The binder, a nanobody, covers a mostly helical surface of a LexA repressor DNA-binding domain-containing protein from Enterobacteriaceae, where hydrophobic side chains lie among charged and polar ones. All structures and binding outcomes here are predictions from modelled interfaces, not measurements.

Target sequence: MNSTSALTARQQEVLDMLADFQRRNGYPPTQKEVAQLMGAASPNAATDMLRKLEKKGAISLSKGVARGITINGIAKEDEAVSLLRAMVEGEAKSRDRAVAFLRARGAIA

Starting nanobody: QVQLQESGGGLVQSGGSLRLSCAASRNISSFFKMGWYRQAPGNQRELVASILGSGTINYVDSVKGRFTISRDIAENTVYLQMNSLNPEDTAVYYCKGILPERGEYNHYWGKGTQVTVSS

This is the structural model for those sequences.
Amino acid sequence: MNSTSALTARQQEVLDMLADFQRRNGYPPTQKEVAQLMGAASPNAATDMLRKLEKKGAISLSKGVARGITINGIAKEDEAVSLLRAMVEGEAKSRDRAVAFLRARGAIA
Amino acid sequence: QVQLQESGGGLVQSGGSLRLSCAASRNISSFFKMGWYRQAPGNQRELVASILGSGTINYVDSVKGRFTISRDIAENTVYLQMNSLNPEDTAVYYCKGILPERGEYNHYWGKGTQVTVSS
């Protein structure tokens, strides 16, 4: 079990945006792009948020690398396990997500 | 340009329900993120619910289990179903979108719709 501290709602939102950017583009955002996604008035706000996420173990930051954000834990739980947990916990739209997952794999029509 | 138009606000009694709609002038599947924010008098604007292009949904803790964000691509509309409303939910509700354009991520806001929950 990784020792990730509980994230605030805002921290979790930013982490989810990082993950979605990476899924959409195939690479993590730069710090400038993080600022844009956050709607931050300055690059410092993005840097501060990223450091908070790193301190809590949600990401790792590589020095001197423009796209040096690594999202920890993304590979720790595959999508199938995440979907099963969502269904067990009764999250909204979990069945729709499961159907889409199965259709993408050809397991159902 | 990009326009977001909220509707569905109004006056409702405590315990009641409302459904907010946000109609977009751009295909909603193109947005990186769409969501609902609210602002009560004397408070800062706060996130209520958001949905990312991937389908990932986030809620602020105070609305979990009571509010549901959804989208209808065919109707080009994002919804917020608000159940079990209480007076603390009284606020102006804003639709927001983040749209990737020419390598930038641009933020767009609607004009807002008033939700008032009476006791």

Numbering is sequential along each chain and follows no antibody scheme. In the starting model, binder Phe32 and Leu52 lie against the target surface around Met17 and Asp20, while binder Tyr105 and His107 reach the region around target Gln36. Each variant is made from, and compared with, the best design so far, called the template.

## Position 98

Ile98Arg in CDR3 gives a much lower predicted affinity. The isoleucine makes only marginal contact with target Leu37, and the arginine variant cannot be placed reliably. A long, charged side chain may be hard to accommodate beside this hydrophobic residue.

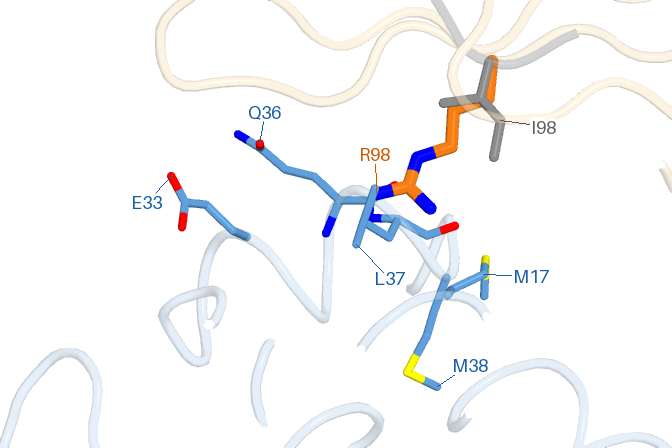
Ile98Arg overlaid on the earlier pose near target Met17, Gln36 and Leu37, with the old side chain gray, the new one orange and target residues blue. Here and below, any dashes link polar atoms that lie close in one sampled model; the discussion ignores those that don't recur across predictions.

## Position 32

With Phe32Tyr in CDR1, the nanobody is less likely to bind, by the model. The phenylalanine rests against target Met17, Asp20, Phe21, Arg24 and Leu37, whereas the variant's pose is uncertain. The added hydroxyl may be costly to bury in this largely nonpolar site.

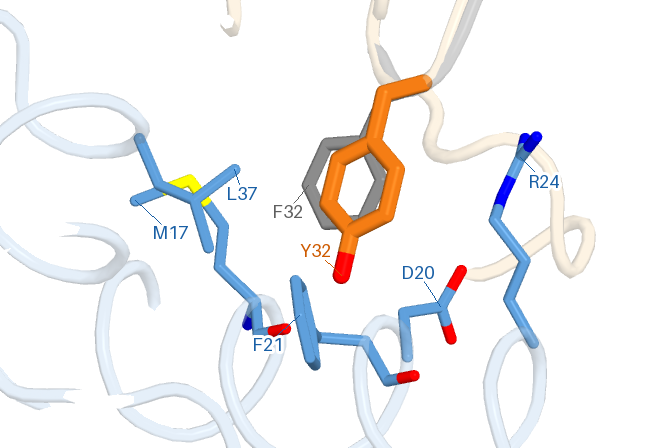
Phe32Tyr overlaid on the earlier pose, with target Met17, Asp20, Phe21, Arg24 and Leu37.

## Positions 33, 52 and 100

Lys33Tyr, Leu52Phe and Pro100Glu together raise predicted affinity, and this variant becomes the template. In CDR1, Lys33 forms a salt bridge with target Glu13 but sits near the like charge of target Arg10. The tyrosine instead hydrogen-bonds to Glu13 and contacts Met17. In CDR2, Phe52 covers target Asp16, Met17 and Asp20 as the leucine did, with a broader face. Position 100 in CDR3 has no persistent contact either way.

Binder His107 also gains a hydrogen bond to the target Gly39 backbone, and binder Thr56 leaves Asp16. Less repulsion or fuller packing could contribute, but no single substitution can be credited.

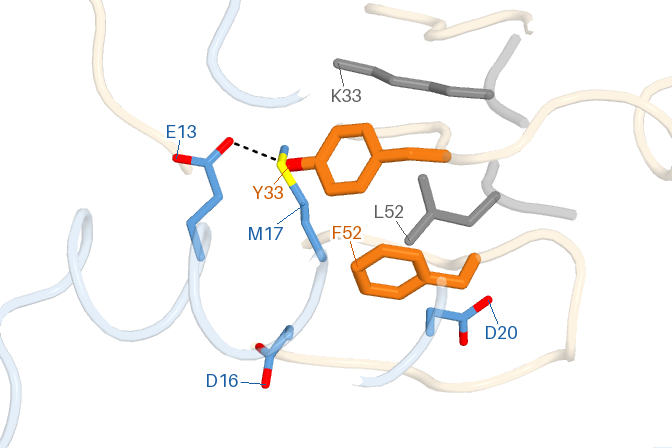
Leu52Phe and Lys33Tyr, with target Glu13, Asp16, Met17 and Asp20.

## Position 57

Predicted affinity is lower with Ile57Tyr in CDR2. Neither side chain keeps contact with the target, but the pose shifts. The effect may be indirect, as the contacts do not explain it.

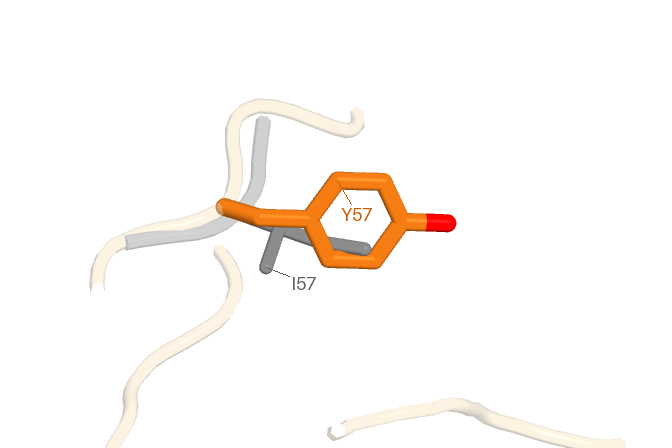
Ile57Tyr, with the old binder overlaid on the new pose and no target residue near enough to draw.

## Position 104

Glu104Lys in CDR3 makes binding more likely in the model and is carried forward. Both the template's glutamate and the lysine only graze target Gln36, so direct contacts do not account for the gain. The charge reversal may suit the acidic parts of the target at longer range.

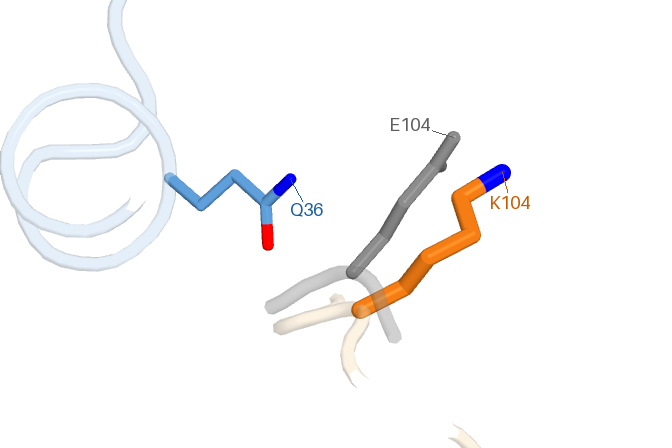
Glu104Lys beside target Gln36, with the old binder overlaid on the new pose.

## Positions 52, 54 and 105

Combining Phe52Arg, Ser54Arg and Tyr105Phe lowers predicted affinity sharply. In the template, Phe52 covers target Asp16, Met17 and Asp20, and Ser54 hydrogen-bonds to Asp20. Tyr105 lies against target Phe21, Gln36 and Leu37, with a backbone hydrogen bond to Gln36. The variant has no dependable pose. Adjacent arginines may crowd the site despite its aspartates, but the three effects cannot be separated.

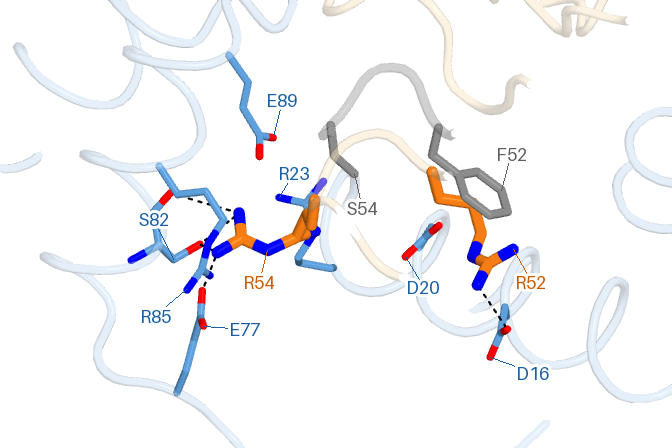
Ser54Arg and Phe52Arg, with target residues including Asp16, Asp20 and Arg23.

## Position 54

The Ser54Val variant has a lower predicted affinity. Valine contacts target Asp20 and Arg23 but cannot make the serine's side-chain hydrogen bond to Asp20, and binder Tyr105 loses its backbone bond to target Gln36. A small hydroxyl appears to suit this charged spot better than a nonpolar branch.

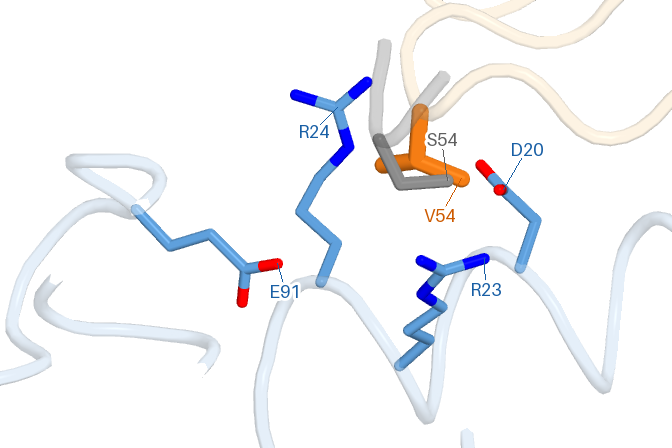
Ser54Val, with target Asp20, Arg23, Arg24 and Glu91.

## Position 33

Predicted affinity is higher with Tyr33Val, which enters the template. The tyrosine's hydrogen bond to target Glu13 and its contact with Met17 both disappear, and valine has no lasting partner. However, binder Phe32 gains a backbone hydrogen bond to target Arg24. The smaller side chain may let CDR1 settle more favorably.

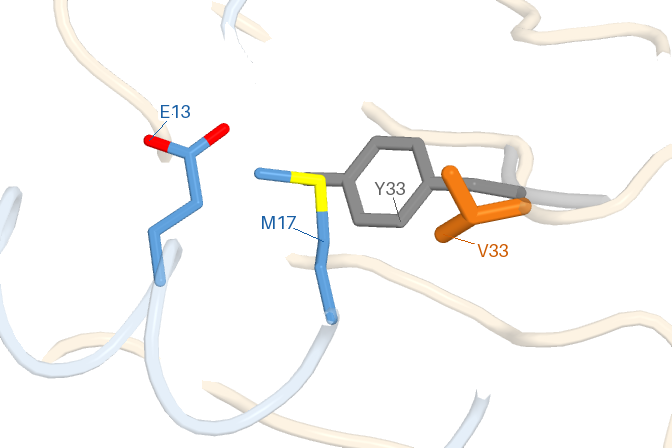
Tyr33Val, with target Glu13 and Met17.

## Position 31

Phe31Asp in CDR1 leaves the nanobody far less likely to bind, by the model. The phenylalanine only brushes target Arg24, and although aspartate could in principle pair with that arginine, no reliable pose emerges. So slight a contact does not explain the loss; the ring may help shape the loop that presents Phe32.

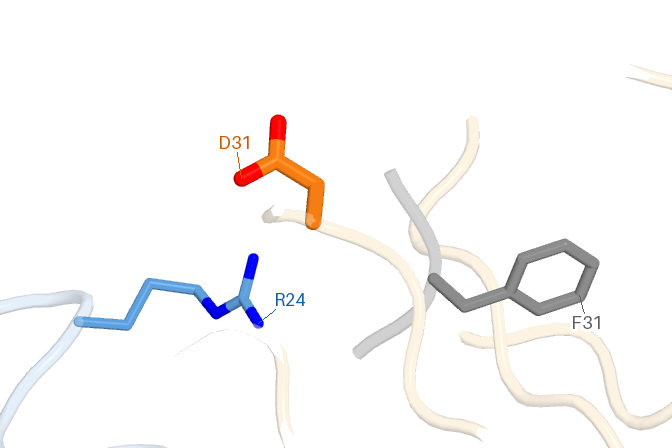
Phe31Asp overlaid on the earlier pose, beside target Arg24.

## Positions 54, 58 and 104

With Ser54His, Asn58Tyr and Lys104Leu, predicted affinity is much lower. His54 gives up the serine's hydrogen bond to target Asp20, instead contacting Arg23 and Glu91, with a backbone bond to the latter. Tyr58 meets target Gln12, whereas the asparagine grazed Asp16. Leu104 remains marginal at target Gln36, and binder framework residue Tyr37 loses contact with target Glu13. Losing the Asp20 bond, as with Ser54Val, is one plausible cause among several.

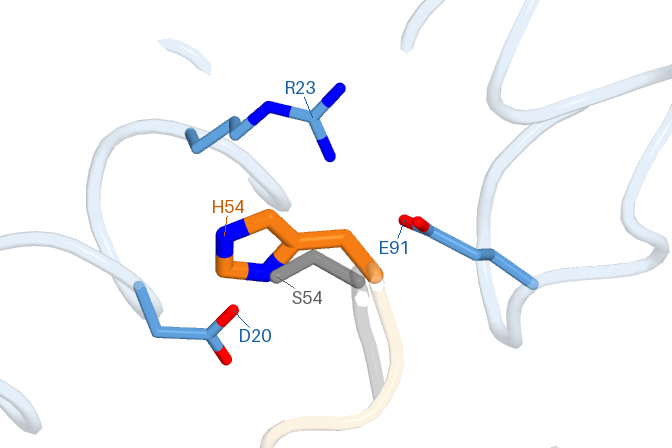
Ser54His, with target Asp20, Arg23 and Glu91 and the old binder overlaid on the new pose.

## Positions 32, 52 and 107

Phe32Leu, Phe52Met and His107Arg together cause a large drop in predicted affinity. They remove both rings that cover target Met17 and Asp20, along with the histidine that hydrogen-bonds to the target backbone at Gln36, Leu37 and Gly39. The model cannot settle on a pose. The more flexible replacements may fit these surfaces poorly, though their individual effects are unknown.

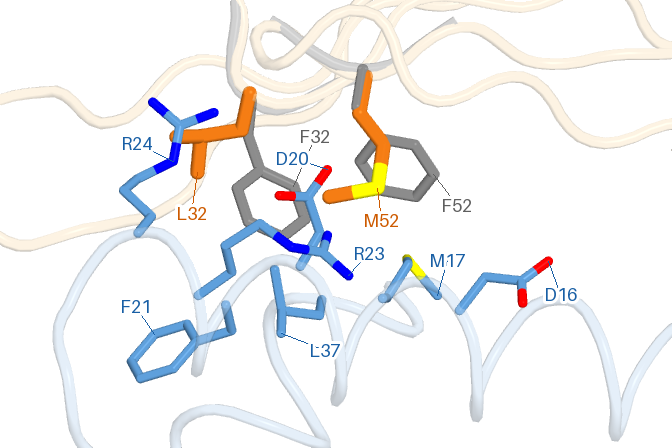
Phe32Leu and Phe52Met overlaid on the earlier pose, with target residues including Met17, Asp20 and Phe21.

## Position 58

The model rates the Asn58Arg variant more likely to bind, and it becomes the template. Where this CDR2 asparagine scarcely reached target Asp16, arginine forms a salt bridge with it and lies against both Asp16 and Gln12. Its length and positive charge probably suit this acidic edge of the site.

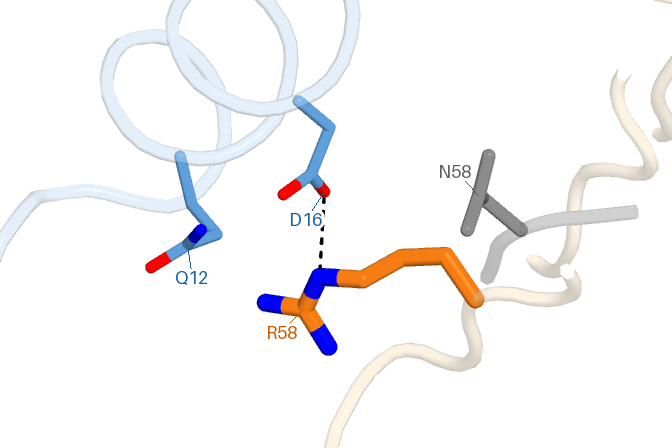
Asn58Arg, with target Gln12 and Asp16.

## Position 32 in the current template

Phe32Tyr, made in the current template, lowers predicted affinity. Tyrosine hydrogen-bonds to the target backbone at Met17 and Phe21, gains a backbone bond to Arg24, and stays against Phe21, Arg24 and Leu37. It loses the phenylalanine's packing against Met17 and Asp20. Both tests of this substitution suggest that nonpolar fit matters more here than added hydrogen bonds.

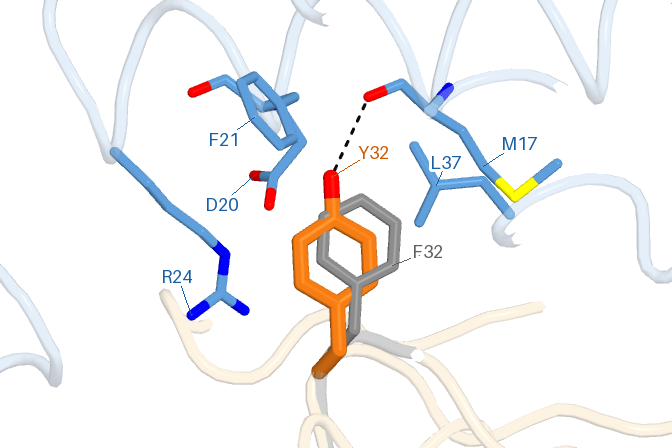
Phe32Tyr, with target Met17, Asp20, Phe21, Arg24 and Leu37.

## Position 105

For Tyr105Arg in CDR3, predicted affinity is far lower. The tyrosine covers target Phe21, Gln36 and Leu37 and makes a backbone hydrogen bond to Gln36, while the arginine variant has no well-defined pose. A flexible, charged chain is probably a poor replacement for a ring on this mostly hydrophobic patch.

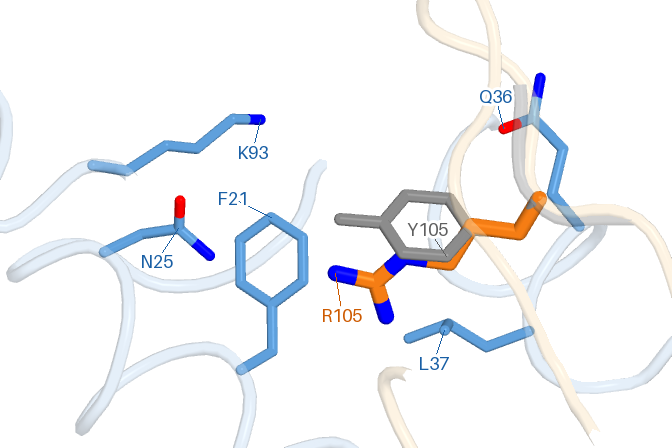
Tyr105Arg overlaid on the earlier pose, with target residues including Phe21, Gln36 and Leu37.

## Position 53

Gly53Leu in CDR2 reduces the modelled likelihood of binding. Both residues make only slight contact with target Arg24, but in the variant binder Phe32 no longer rests against Arg24, and binder Arg58 loses its packing against target Asp16. Added bulk or reduced backbone freedom may displace these neighbors.

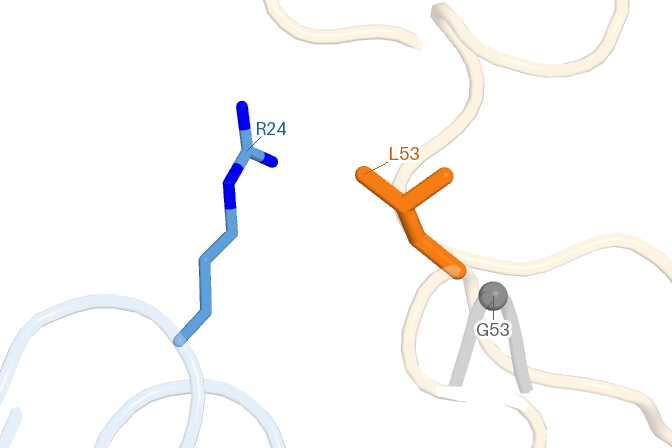
Gly53Leu, beside target Arg24.

## Position 107

His107Asn in CDR3 leaves predicted affinity about the same, and the template keeps histidine. Asparagine retains the hydrogen bond to the target Gln36 backbone but loses those to Leu37 and Gly39, as well as the packing against Gly39. Binder Ile98 gains contact with target Leu37, which may compensate.

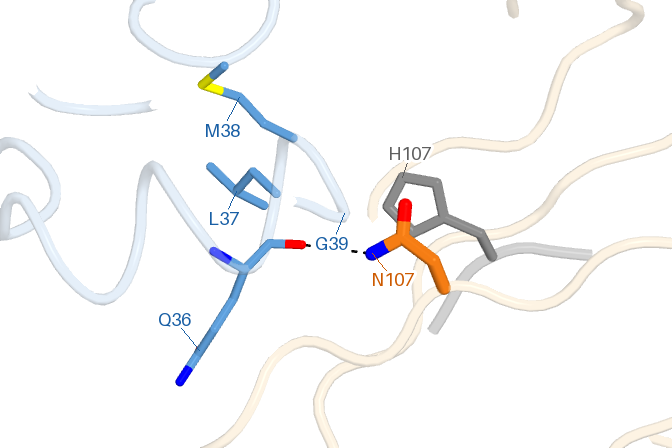
His107Asn, with target Gln36, Leu37, Met38 and Gly39.

## Position 52

Predicted affinity is essentially unchanged by Phe52Tyr, so phenylalanine stays. Tyrosine covers the same target residues, Asp16, Met17 and Asp20, and adds a hydrogen bond to the Met17 backbone. This partly polar site seems to tolerate a hydroxyl without rewarding it.

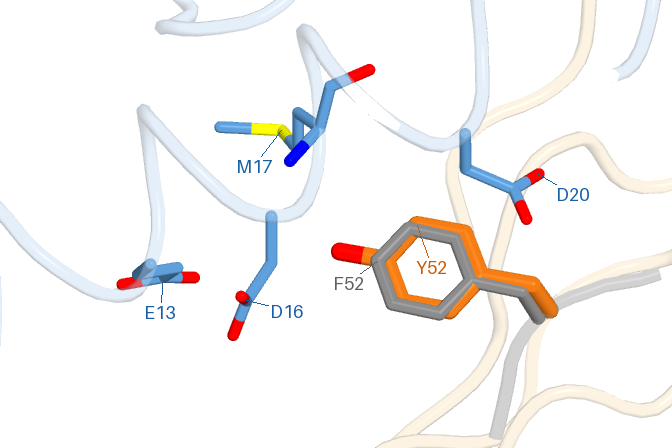
Phe52Tyr, with target Glu13, Asp16, Met17 and Asp20.

## Position 98 in the current template

Ile98Tyr makes the nanobody much less likely to bind, by the model. The isoleucine lightly touches target Met17 and Leu37, and the tyrosine variant cannot be positioned with confidence. Together with Ile98Arg, this suggests little room here for a larger, more polar side chain.

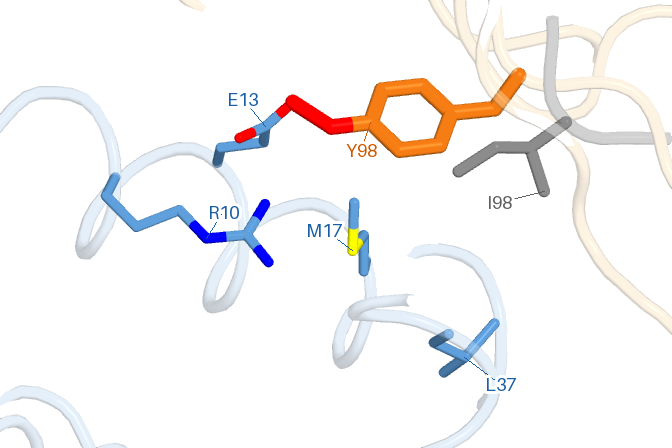
Ile98Tyr overlaid on the earlier pose, with target Arg10, Glu13, Met17 and Leu37.

## The resulting design

The best design is the Asn58Arg template. Relative to the start it carries Lys33Val, Leu52Phe, Asn58Arg, Pro100Glu and Glu104Lys. Its predicted affinity is much higher, and its interface is modelled with confidence.

Final nanobody: QVQLQESGGGLVQSGGSLRLSCAASRNISSFFVMGWYRQAPGNQRELVASIFGSGTIRYVDSVKGRFTISRDIAENTVYLQMNSLNPEDTAVYYCKGILEERGKYNHYWGKGTQVTVSS

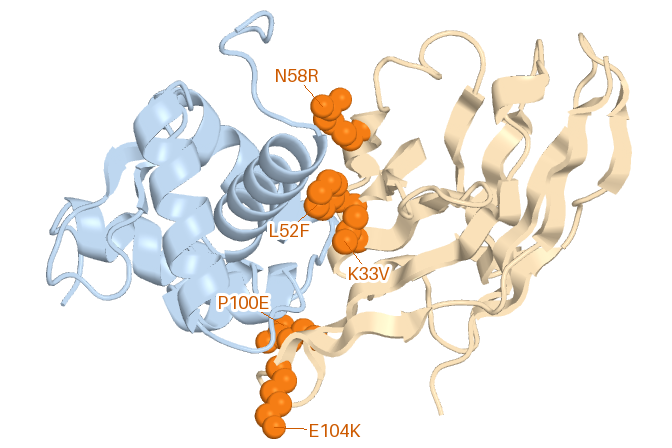
The whole final complex, with the target pale blue, the binder pale orange and side chains that differ from the start as orange spheres.

## What the predictions favor

The predictions favor aromatic rings over the target's hydrophobic core of Met17, Phe21 and Leu37: phenylalanine at binder position 32, phenylalanine or tyrosine at 52, and tyrosine at 105. Around these, they favor a small hydroxyl at binder position 54 for target Asp20, arginine at 58 for Asp16, and histidine or asparagine at 107 for the backbone near Gln36. Binder Tyr37 and Leu47 add framework contacts with target Glu13, and binder Thr56 hydrogen-bonds to target Arg23, though none was varied.

Binder positions with little direct contact also matter. The model prefers valine to tyrosine at 33 and lysine to glutamate at 104, and favors keeping Phe31, Gly53, Ile57 and Ile98. It disfavors a hydroxyl on the ring at 32, charge at 31 or 105, a nonpolar replacement at 54, and added bulk at 53 or 98. Extra hydrogen bonds alone do not reliably raise predicted affinity, particularly when they come at the expense of hydrophobic packing.